# Interface mutations in a minibinder against a bacterial pentapeptide repeat-containing protein

Target sequence: MPSPRALTKDEVVDMVRRGESLDGADLRGTDLSGIDLAGRSLRHAKLGEALLVRANLSGTDLSGASLWHADLKYADLSGANLEDADLDFCDLEGVTLKGARIRKTTFPLRRVAMSDVMASVQTGRRLTVNEDDGDEEDPI

Starting minibinder, 87 residues: MIDPEEDRELARRYEEKLDRLAGELFALKEAGASREERLKVAVKIDNAMWQVSKSELLTRETKRALRARFRPVHDAIYADVRFRVEN

Modelled complex:
């Protein structure tokens, strides 16, 4: 369990207004849905389990950030720097990556295909998450 | 609202399943199993975590606890089968 507590959305908004860096910020589990962070720096930020539904992350520097289990549905990551970012277990439904830098980025294991990721980078096509669990032999 | 007893029982079932799958993945790695064989187990772990995330029967707190329980396993064992973009 992390300690101290993650920043709240209001605290993040205040930091943005003051021009303060969010590099390395602890935002784990924070509800940042709809937030406008375009062009901001969040290098190495801790965004695990954050809610970023419809967030504007265009042009954001997310290099080295952890977004492990973040909810990114319909977020705009166009032009974002995702180098070395960890997006494993993210929900990427509807995300666009046009012009994003994805060198060494980790994507969810089978929820998106590499070809779909590359198409989104090239064209901005929104990602579609694969909901099919395949041949599940041990249902809950 | 979420029934606390159902939340707790379902959490126990996911915990048991994820523990078993982690053990299977570890055993395969120690046996020198191929990446393909290890990937089949890793996919089952991914499916379970996706189901957890999408569950309407688990509280957000329970989902976080399940993820935290398996973060070290993910980092130590699962990572070499991850979908990582190469250079």
């Amino acid at each position: 369990m992390p300690s101290p507590r993650a920043l709240t959305k209001d605290e993040v908004v205040d930091m943005v207004r003051r021009g303060e860096s969010l590099d390395g910020a602890d935002l784990r589990g924070t509800d940042l849905s709809g937030i406008d962070l375009a062009g901001r720096s969040l290098r190495h930020a801790k965004l695990g389990e954050a809610l970023l539904v419809r967030a504007n992350l265009s042009g954001t520097d997310l290099s080295g950030a952890s977004l492990w289990h973040a909810d990114l549905k319909y977020a705009d990551l166009s032009g974002a720097n995702l180098e070395d970012a960890d997006l494993d277990f993210c929900d990427l439904e509807g995300v666009t990556l046009k012009g994003a830098r994805i060198r060494k980025t980790t994507f969810p294991l089978r929820r998106v295909a590499m070809s779909d990721v590359m198409a989104s980078v090239q064209t901005g096509r929104r990602l579609t998450v694969n909901e099919d669990d395949g041949d599940e032999e041990d249902p809950i | 609202m979420i029934d606390p007893e159902e939340d707790r029982e379902l959490a126990r079932r996911y915990e048991e399943k994820l523990d078993r799958l982690a053990g299977e993945l570890f055993a395969l790695k120690e046996a020198g199993a191929s990446r393909e064989e290890r990937l089949k187990v890793a996919v089952k772990i991914d499916n379970a975590m996706w189901q957890v995330s999408k569950s309407e029967l688990l509280t957000r707190e329970t989902k976080r606890a399940l993820r935290a329980r398996f973060r070290p396993v993910h980092d130590a064992i699962y990572a070499d089968v991850r979908f990582r973009v190469e250079n």

The site on this pentapeptide repeat-containing protein consists almost entirely of loops. Binder helices 2 and 3 cover target W68, F89, L109 and the charged residues around them. Helix 1 meets the target's acidic tail, and the binder's C-terminal loop runs along target K104 to F107.

All structures and binding outcomes described here are computed, and none is an experimental measurement. Each variant is built on and compared with the baseline, the best design up to that point. Residues belong to the binder unless labelled as the target's.

## Helices 2 and 3

W50Y+R67K sharply decreases predicted affinity. In the baseline, W50 on helix 2 lies against target D91, R111, V129 and E131, hydrogen bonding to the last. R67 on helix 3 forms a salt bridge with target E49 and a hydrogen bond with target H69. The variant cannot be placed reliably on the target, and this pair alone does not show which mutation is responsible.

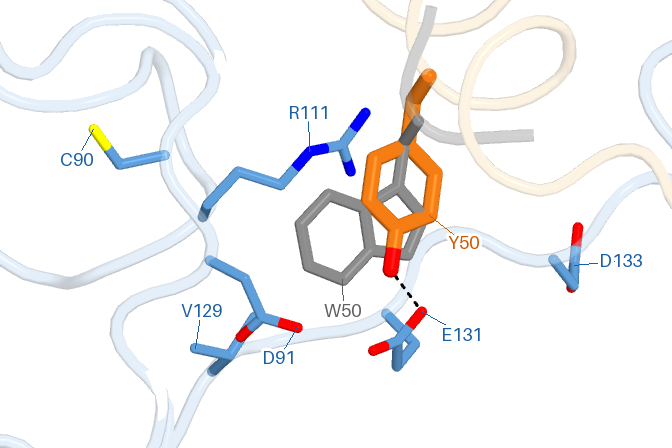
W50Y is shown with the old side chain in gray, the new one in orange, and target residues including D91, R111, V129 and E131 in blue. Only one of the repeated predictions is pictured each time, with dashes for its possible hydrogen bonds; the text counts only contacts that most of the models share.

With Y78R, computed binding goes down. The helix 3 tyrosine rests on target F89 and L109, whereas arginine pairs with target D86. Target L109 also loses its contacts with binder L39 and D46. New polar links, including some to target R110, apparently do not repay the loss of hydrophobic cover.

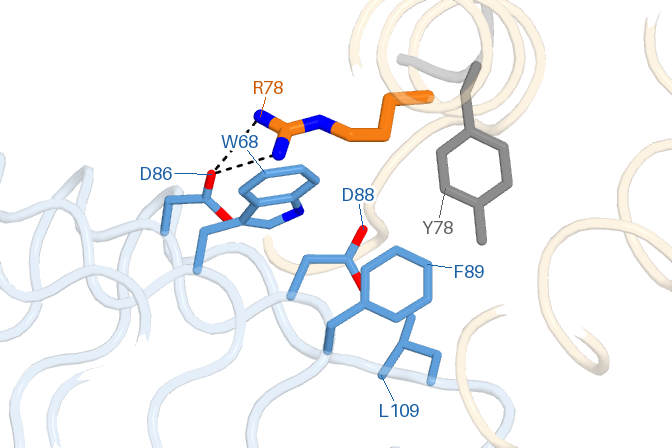
Y78R is shown with target W68, D86, D88, F89 and L109.

K54H+R60Y is predicted to be harmless, but brings no gain and is not kept. On helix 2, histidine replaces the lysine's salt bridge to target D91 with a hydrogen bond and removes a positive charge near target K73. On helix 3, tyrosine only grazes target G29 and E49, whose backbones accept hydrogen bonds from R60. These interactions may be minor, or the changes may cancel.

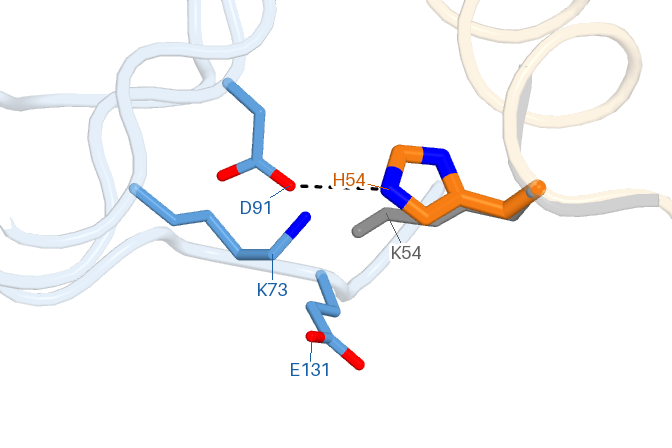
K54H is shown beside target K73, D91 and E131.

K54R+H74F leaves predicted affinity about the same, so the baseline stands. The salt bridge from position 54 moves from target D91 to target E131. On helix 3, phenylalanine keeps the histidine's contact with target F89 but gives up its packing against target W68 and its hydrogen bond to target D88.

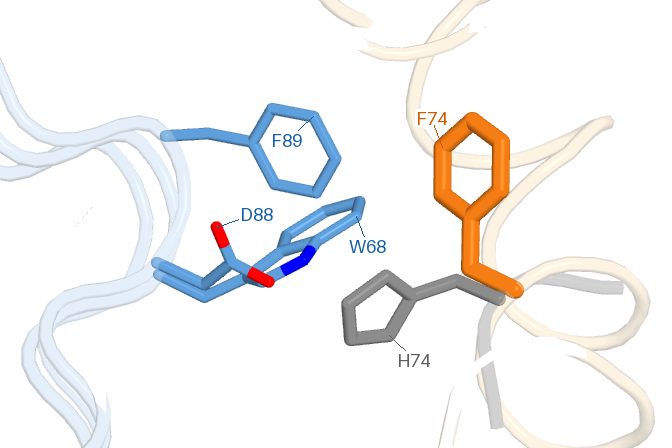
H74F is shown with target W68, D88 and F89.

## The C-terminal loop and the middle of helix 2

The F83V variant is a poorer predicted binder. F83, in the loop, spreads over target F107, P108, L109, V112, A113 and M114. Valine preserves the main-chain hydrogen bond to target F107 but packs only against target L109 and M114, and neighbouring R82 loses its salt bridge to target D88. The smaller side chain seems to surrender surface while adding nothing in return.

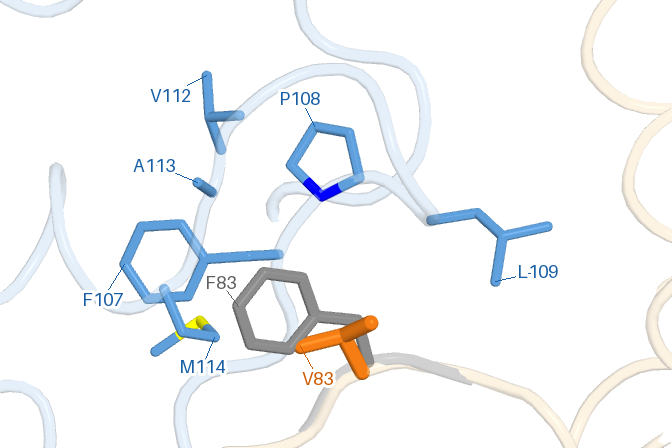
F83V is shown among target F107, P108, L109, V112, A113 and M114.

W50Y alone is predicted to be very harmful, and no dependable bound structure emerges. This mutation is therefore enough to account for the earlier result with R67K. A phenol ring probably cannot reproduce the way the larger indole spans target R111 and V129 while donating a hydrogen bond to target E131.

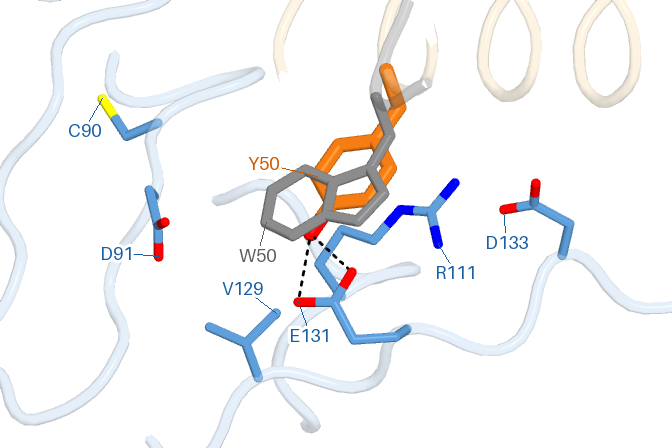
W50Y is shown with target C90, D91, R111, V129, E131 and D133.

D46E increases predicted affinity and becomes part of the baseline. Both acids sit on helix 2 against target F89 and L109 and form a salt bridge with target R111. Glutamate also packs along that arginine and, in this structure, no longer lies close to the like charge of target D88. Nearby, N47 gains a hydrogen bond to target R110. The extra methylene plausibly gives better reach toward this basic loop.

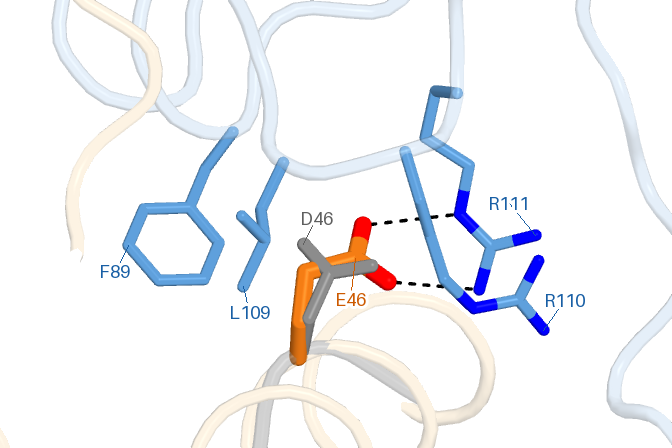
D46E is shown with target F89, L109, R110 and R111.

Computed binding goes down steeply with W50L. The tryptophan's packing against target D91, R111, V129 and E131 gives way to an uncertain binding mode. Leucine is nonpolar but smaller and not flat, which suggests that hydrophobicity alone is insufficient here.

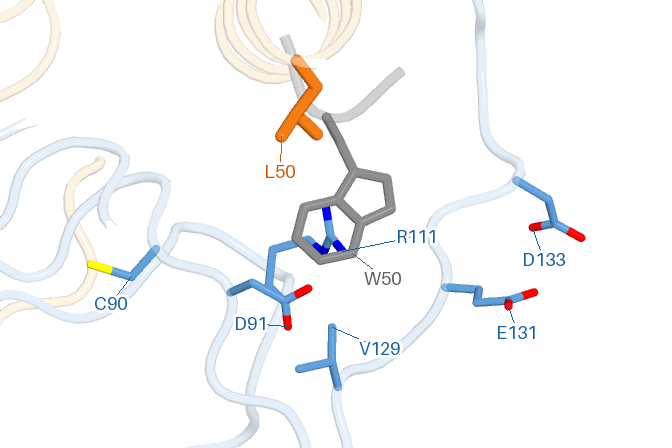
W50L is shown near target D91, R111, V129 and E131.

F83I is predicted to be harmful. Isoleucine touches only target L109, losing both the rest of the phenylalanine's footprint and the main-chain hydrogen bond to target F107. As with valine, a branched aliphatic group appears to be a poor substitute for the ring.

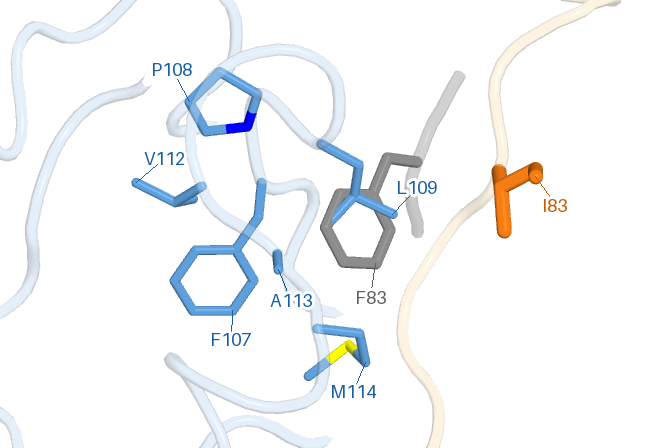
F83I is shown with target F107, L109, V112, A113 and M114.

W50Y+K54R gives a much poorer predicted binder. It alters both the ring against target R111 and the lysine paired with target D91, and the resulting complex is too uncertain for contacts to be assigned. W50Y is the likely cause, since it is damaging alone and K54R is tolerated alongside H74F. The presence of E46 does not rescue the variant.

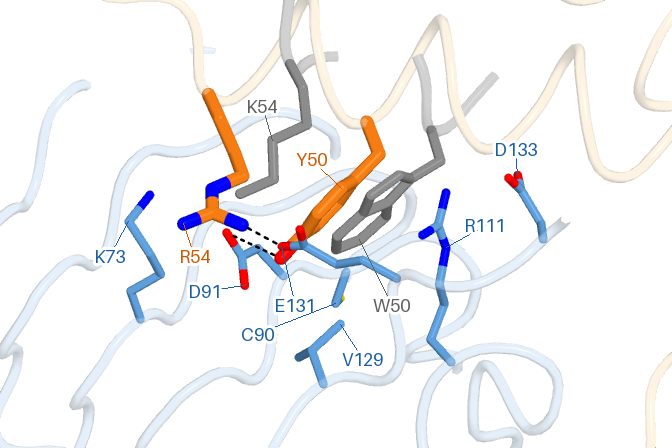
W50Y+K54R is shown with target K73, D91, R111, V129 and E131.

## The edges of the interface

Predicted affinity decreases greatly with R64Y+R67T, both on helix 3. R64 only brushes target E49, while tyrosine packs against and hydrogen bonds to target R28. T67 still touches target E49, W68 and H69, but the arginine's salt bridge to target E49 becomes a hydrogen bond, and its hydrogen bond to target H69 disappears. Losing the long cation at position 67 may be the main cost, despite a new salt bridge from R71 to target D86, though neither mutation is tested alone.

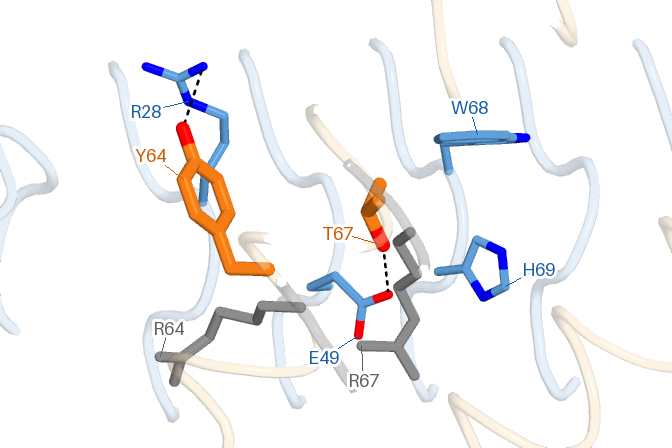
R64Y+R67T is shown with target R28, E49, W68 and H69.

With Y14N+F83N, computed binding goes up, and both mutations are carried forward. Position 14 on helix 1 contacts target I140 before and after. N83 covers less surface than phenylalanine, but keeps the main-chain bond to target F107, packs against target L109 and M114, and adds a hydrogen bond to the backbone of target P108. That bond, absent with valine and isoleucine, may compensate for the missing ring, although the effect cannot be separated from that of Y14N.

E46 also shifts, trading its salt bridge for hydrogen bonds to the backbone of target L109 and R110, and it again lies near target D88. Its value may thus depend more on reach and polarity than on any particular charge pairing.

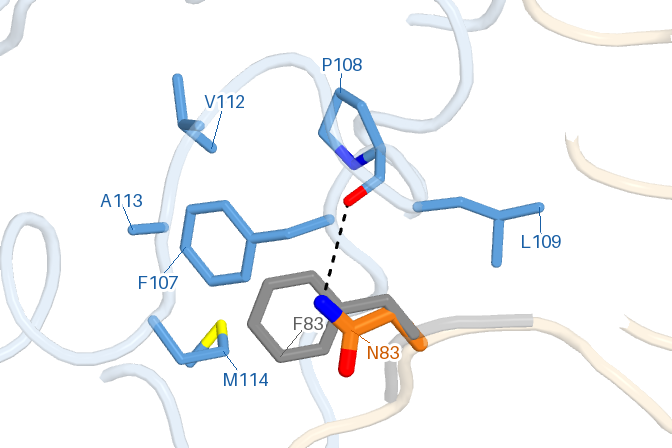
F83N is shown with target F107, P108, L109 and M114.

R84D is predicted to be strongly harmful, leaving no trustworthy model of the complex. The loop arginine forms a salt bridge with target D84 and lies along target K104. Reversing its charge would put an acid opposite an acid, and the short side chain would probably lose the packing too.

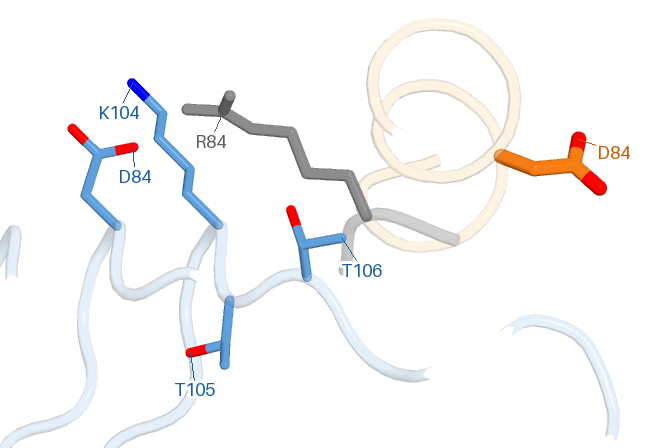
R84D, laid onto the earlier design's pose, is shown with target D84, K104, T105 and T106.

The N47D+R84W variant is a far poorer predicted binder, and its position on the target is unresolved. N47 on helix 2 hydrogen bonds to target R111 and the backbone of target D133. Aspartate would remove the amide donor and bring negative charge beside that acidic residue, while tryptophan cannot keep the salt bridge to target D84. Either mutation or both could be responsible.

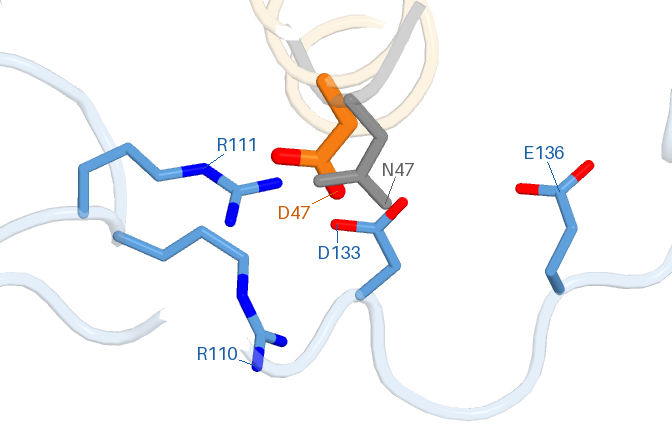
N47D, laid onto the earlier design's pose, is shown with target R110, R111, D133 and E136.

## The helical face and the target's tail

A42G+W50R causes a large decrease in predicted affinity, with no reliable bound arrangement. A42 makes only marginal contact with target L109, though glycine could loosen helix 2. Arginine at position 50 removes the indole and would place a positive charge beside target R111. The result fits the other W50 replacements, but a contribution from A42G remains possible.

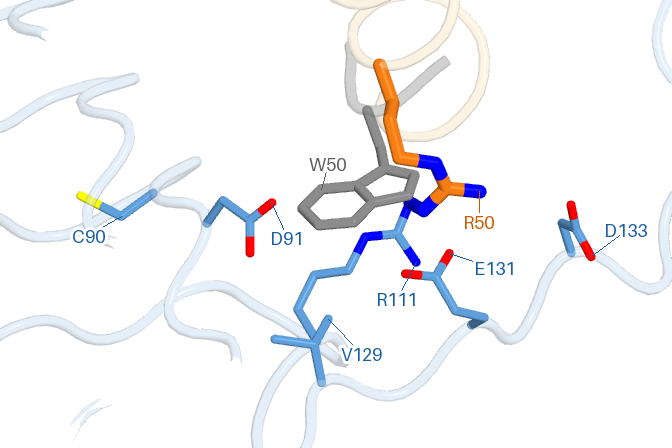
W50R is shown among target D91, R111, V129, E131 and D133.

K17R+H74Y is predicted to be helpful and joins the baseline. On helix 1, R17 repeats the lysine's contacts, including the salt bridge to target E136 and the hydrogen bond to the backbone of target D138. H74 in the preceding baseline rests on target W68 and F89 but no longer bonds to target D88. Tyrosine keeps that aromatic packing and reaches the acid with a hydrogen bond, while R82 loses a salt bridge to target D86. The hydroxyl, which phenylalanine lacks, is a plausible source of the gain, but the paired mutations leave this unproven.

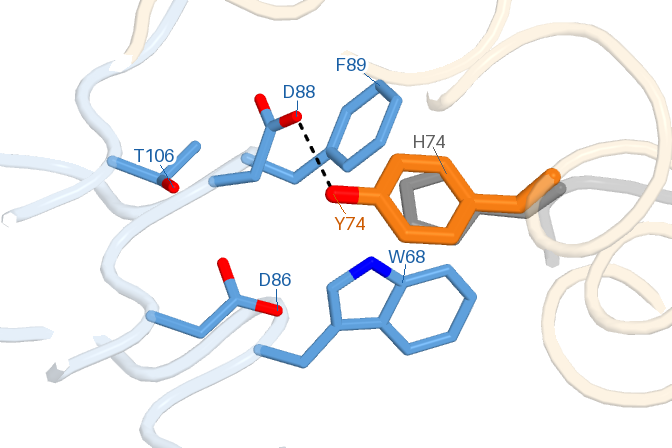
H74Y is shown with target W68, D86, D88, F89 and T106.

With L10M+E46I, computed binding goes down sharply, and the baseline is retained. Methionine on helix 1 makes fuller contact with target I140 than leucine does. Isoleucine keeps only target F89, losing the glutamate's packing against target L109 and R111 and its hydrogen bonds to the target backbone. Binder L39, M49 and F70 lose contacts too, while S53 and K54 gain polar ones. Loss of the long polar side chain is the likelier explanation, although L10M is not excluded.

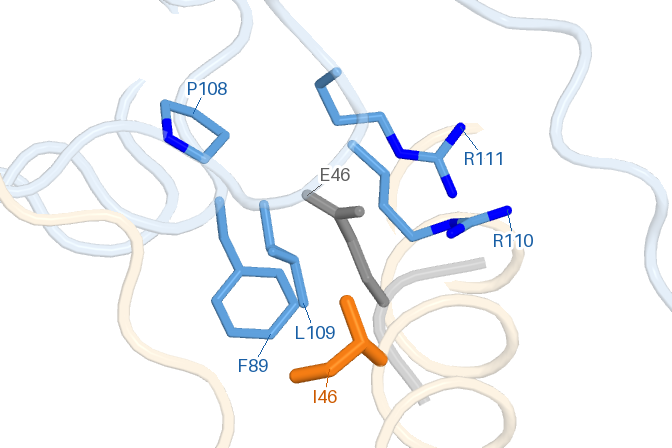
E46I is shown with target F89, P108, L109, R110 and R111.

## The whole interface

The best design carries Y14N+K17R+D46E+H74Y+F83N and is a far better predicted binder than the starting design.

Final sequence: MIDPEEDRELARRNEERLDRLAGELFALKEAGASREERLKVAVKIENAMWQVSKSELLTRETKRALRARFRPVYDAIYADVRNRVEN

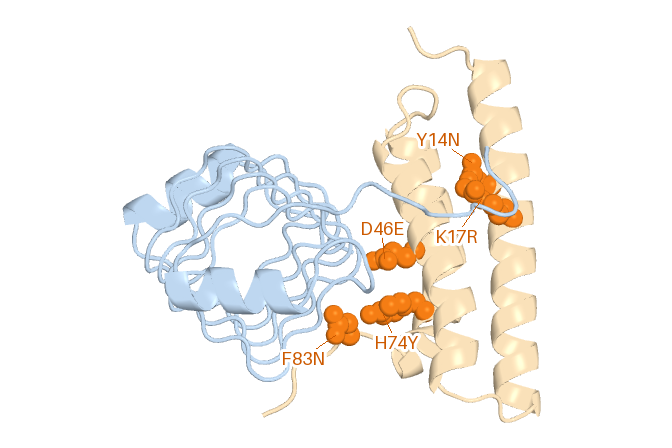
The final complex is shown with the target in pale blue, the binder in pale orange, and the side chains that differ from the start as orange spheres.

On helix 2, the predictions favor tryptophan at position 50, lying against target R111, V129 and E131, and glutamate at position 46, reaching the loop from target L109 to R111. On helix 3, they favor tyrosine at position 78 over target F89 and L109. Paired mutations suggest, less firmly, tyrosine at 74 toward target D88, arginine at 67 toward target E49, and a neutral amide at 47. In the C-terminal loop, the favored arrangement combines main-chain pairing with arginine at 84 opposite target D84 and, at 83, either a broad ring or an asparagine that bonds to the target backbone, the latter seen only with Y14N.

Positions 54 and 60 appear tolerant of the changes tried. The predictions argue against replacing W50, putting valine or isoleucine at 83, reversing the charge at 84, exchanging the packing of Y78 for a salt bridge and, probably, making position 46 nonpolar.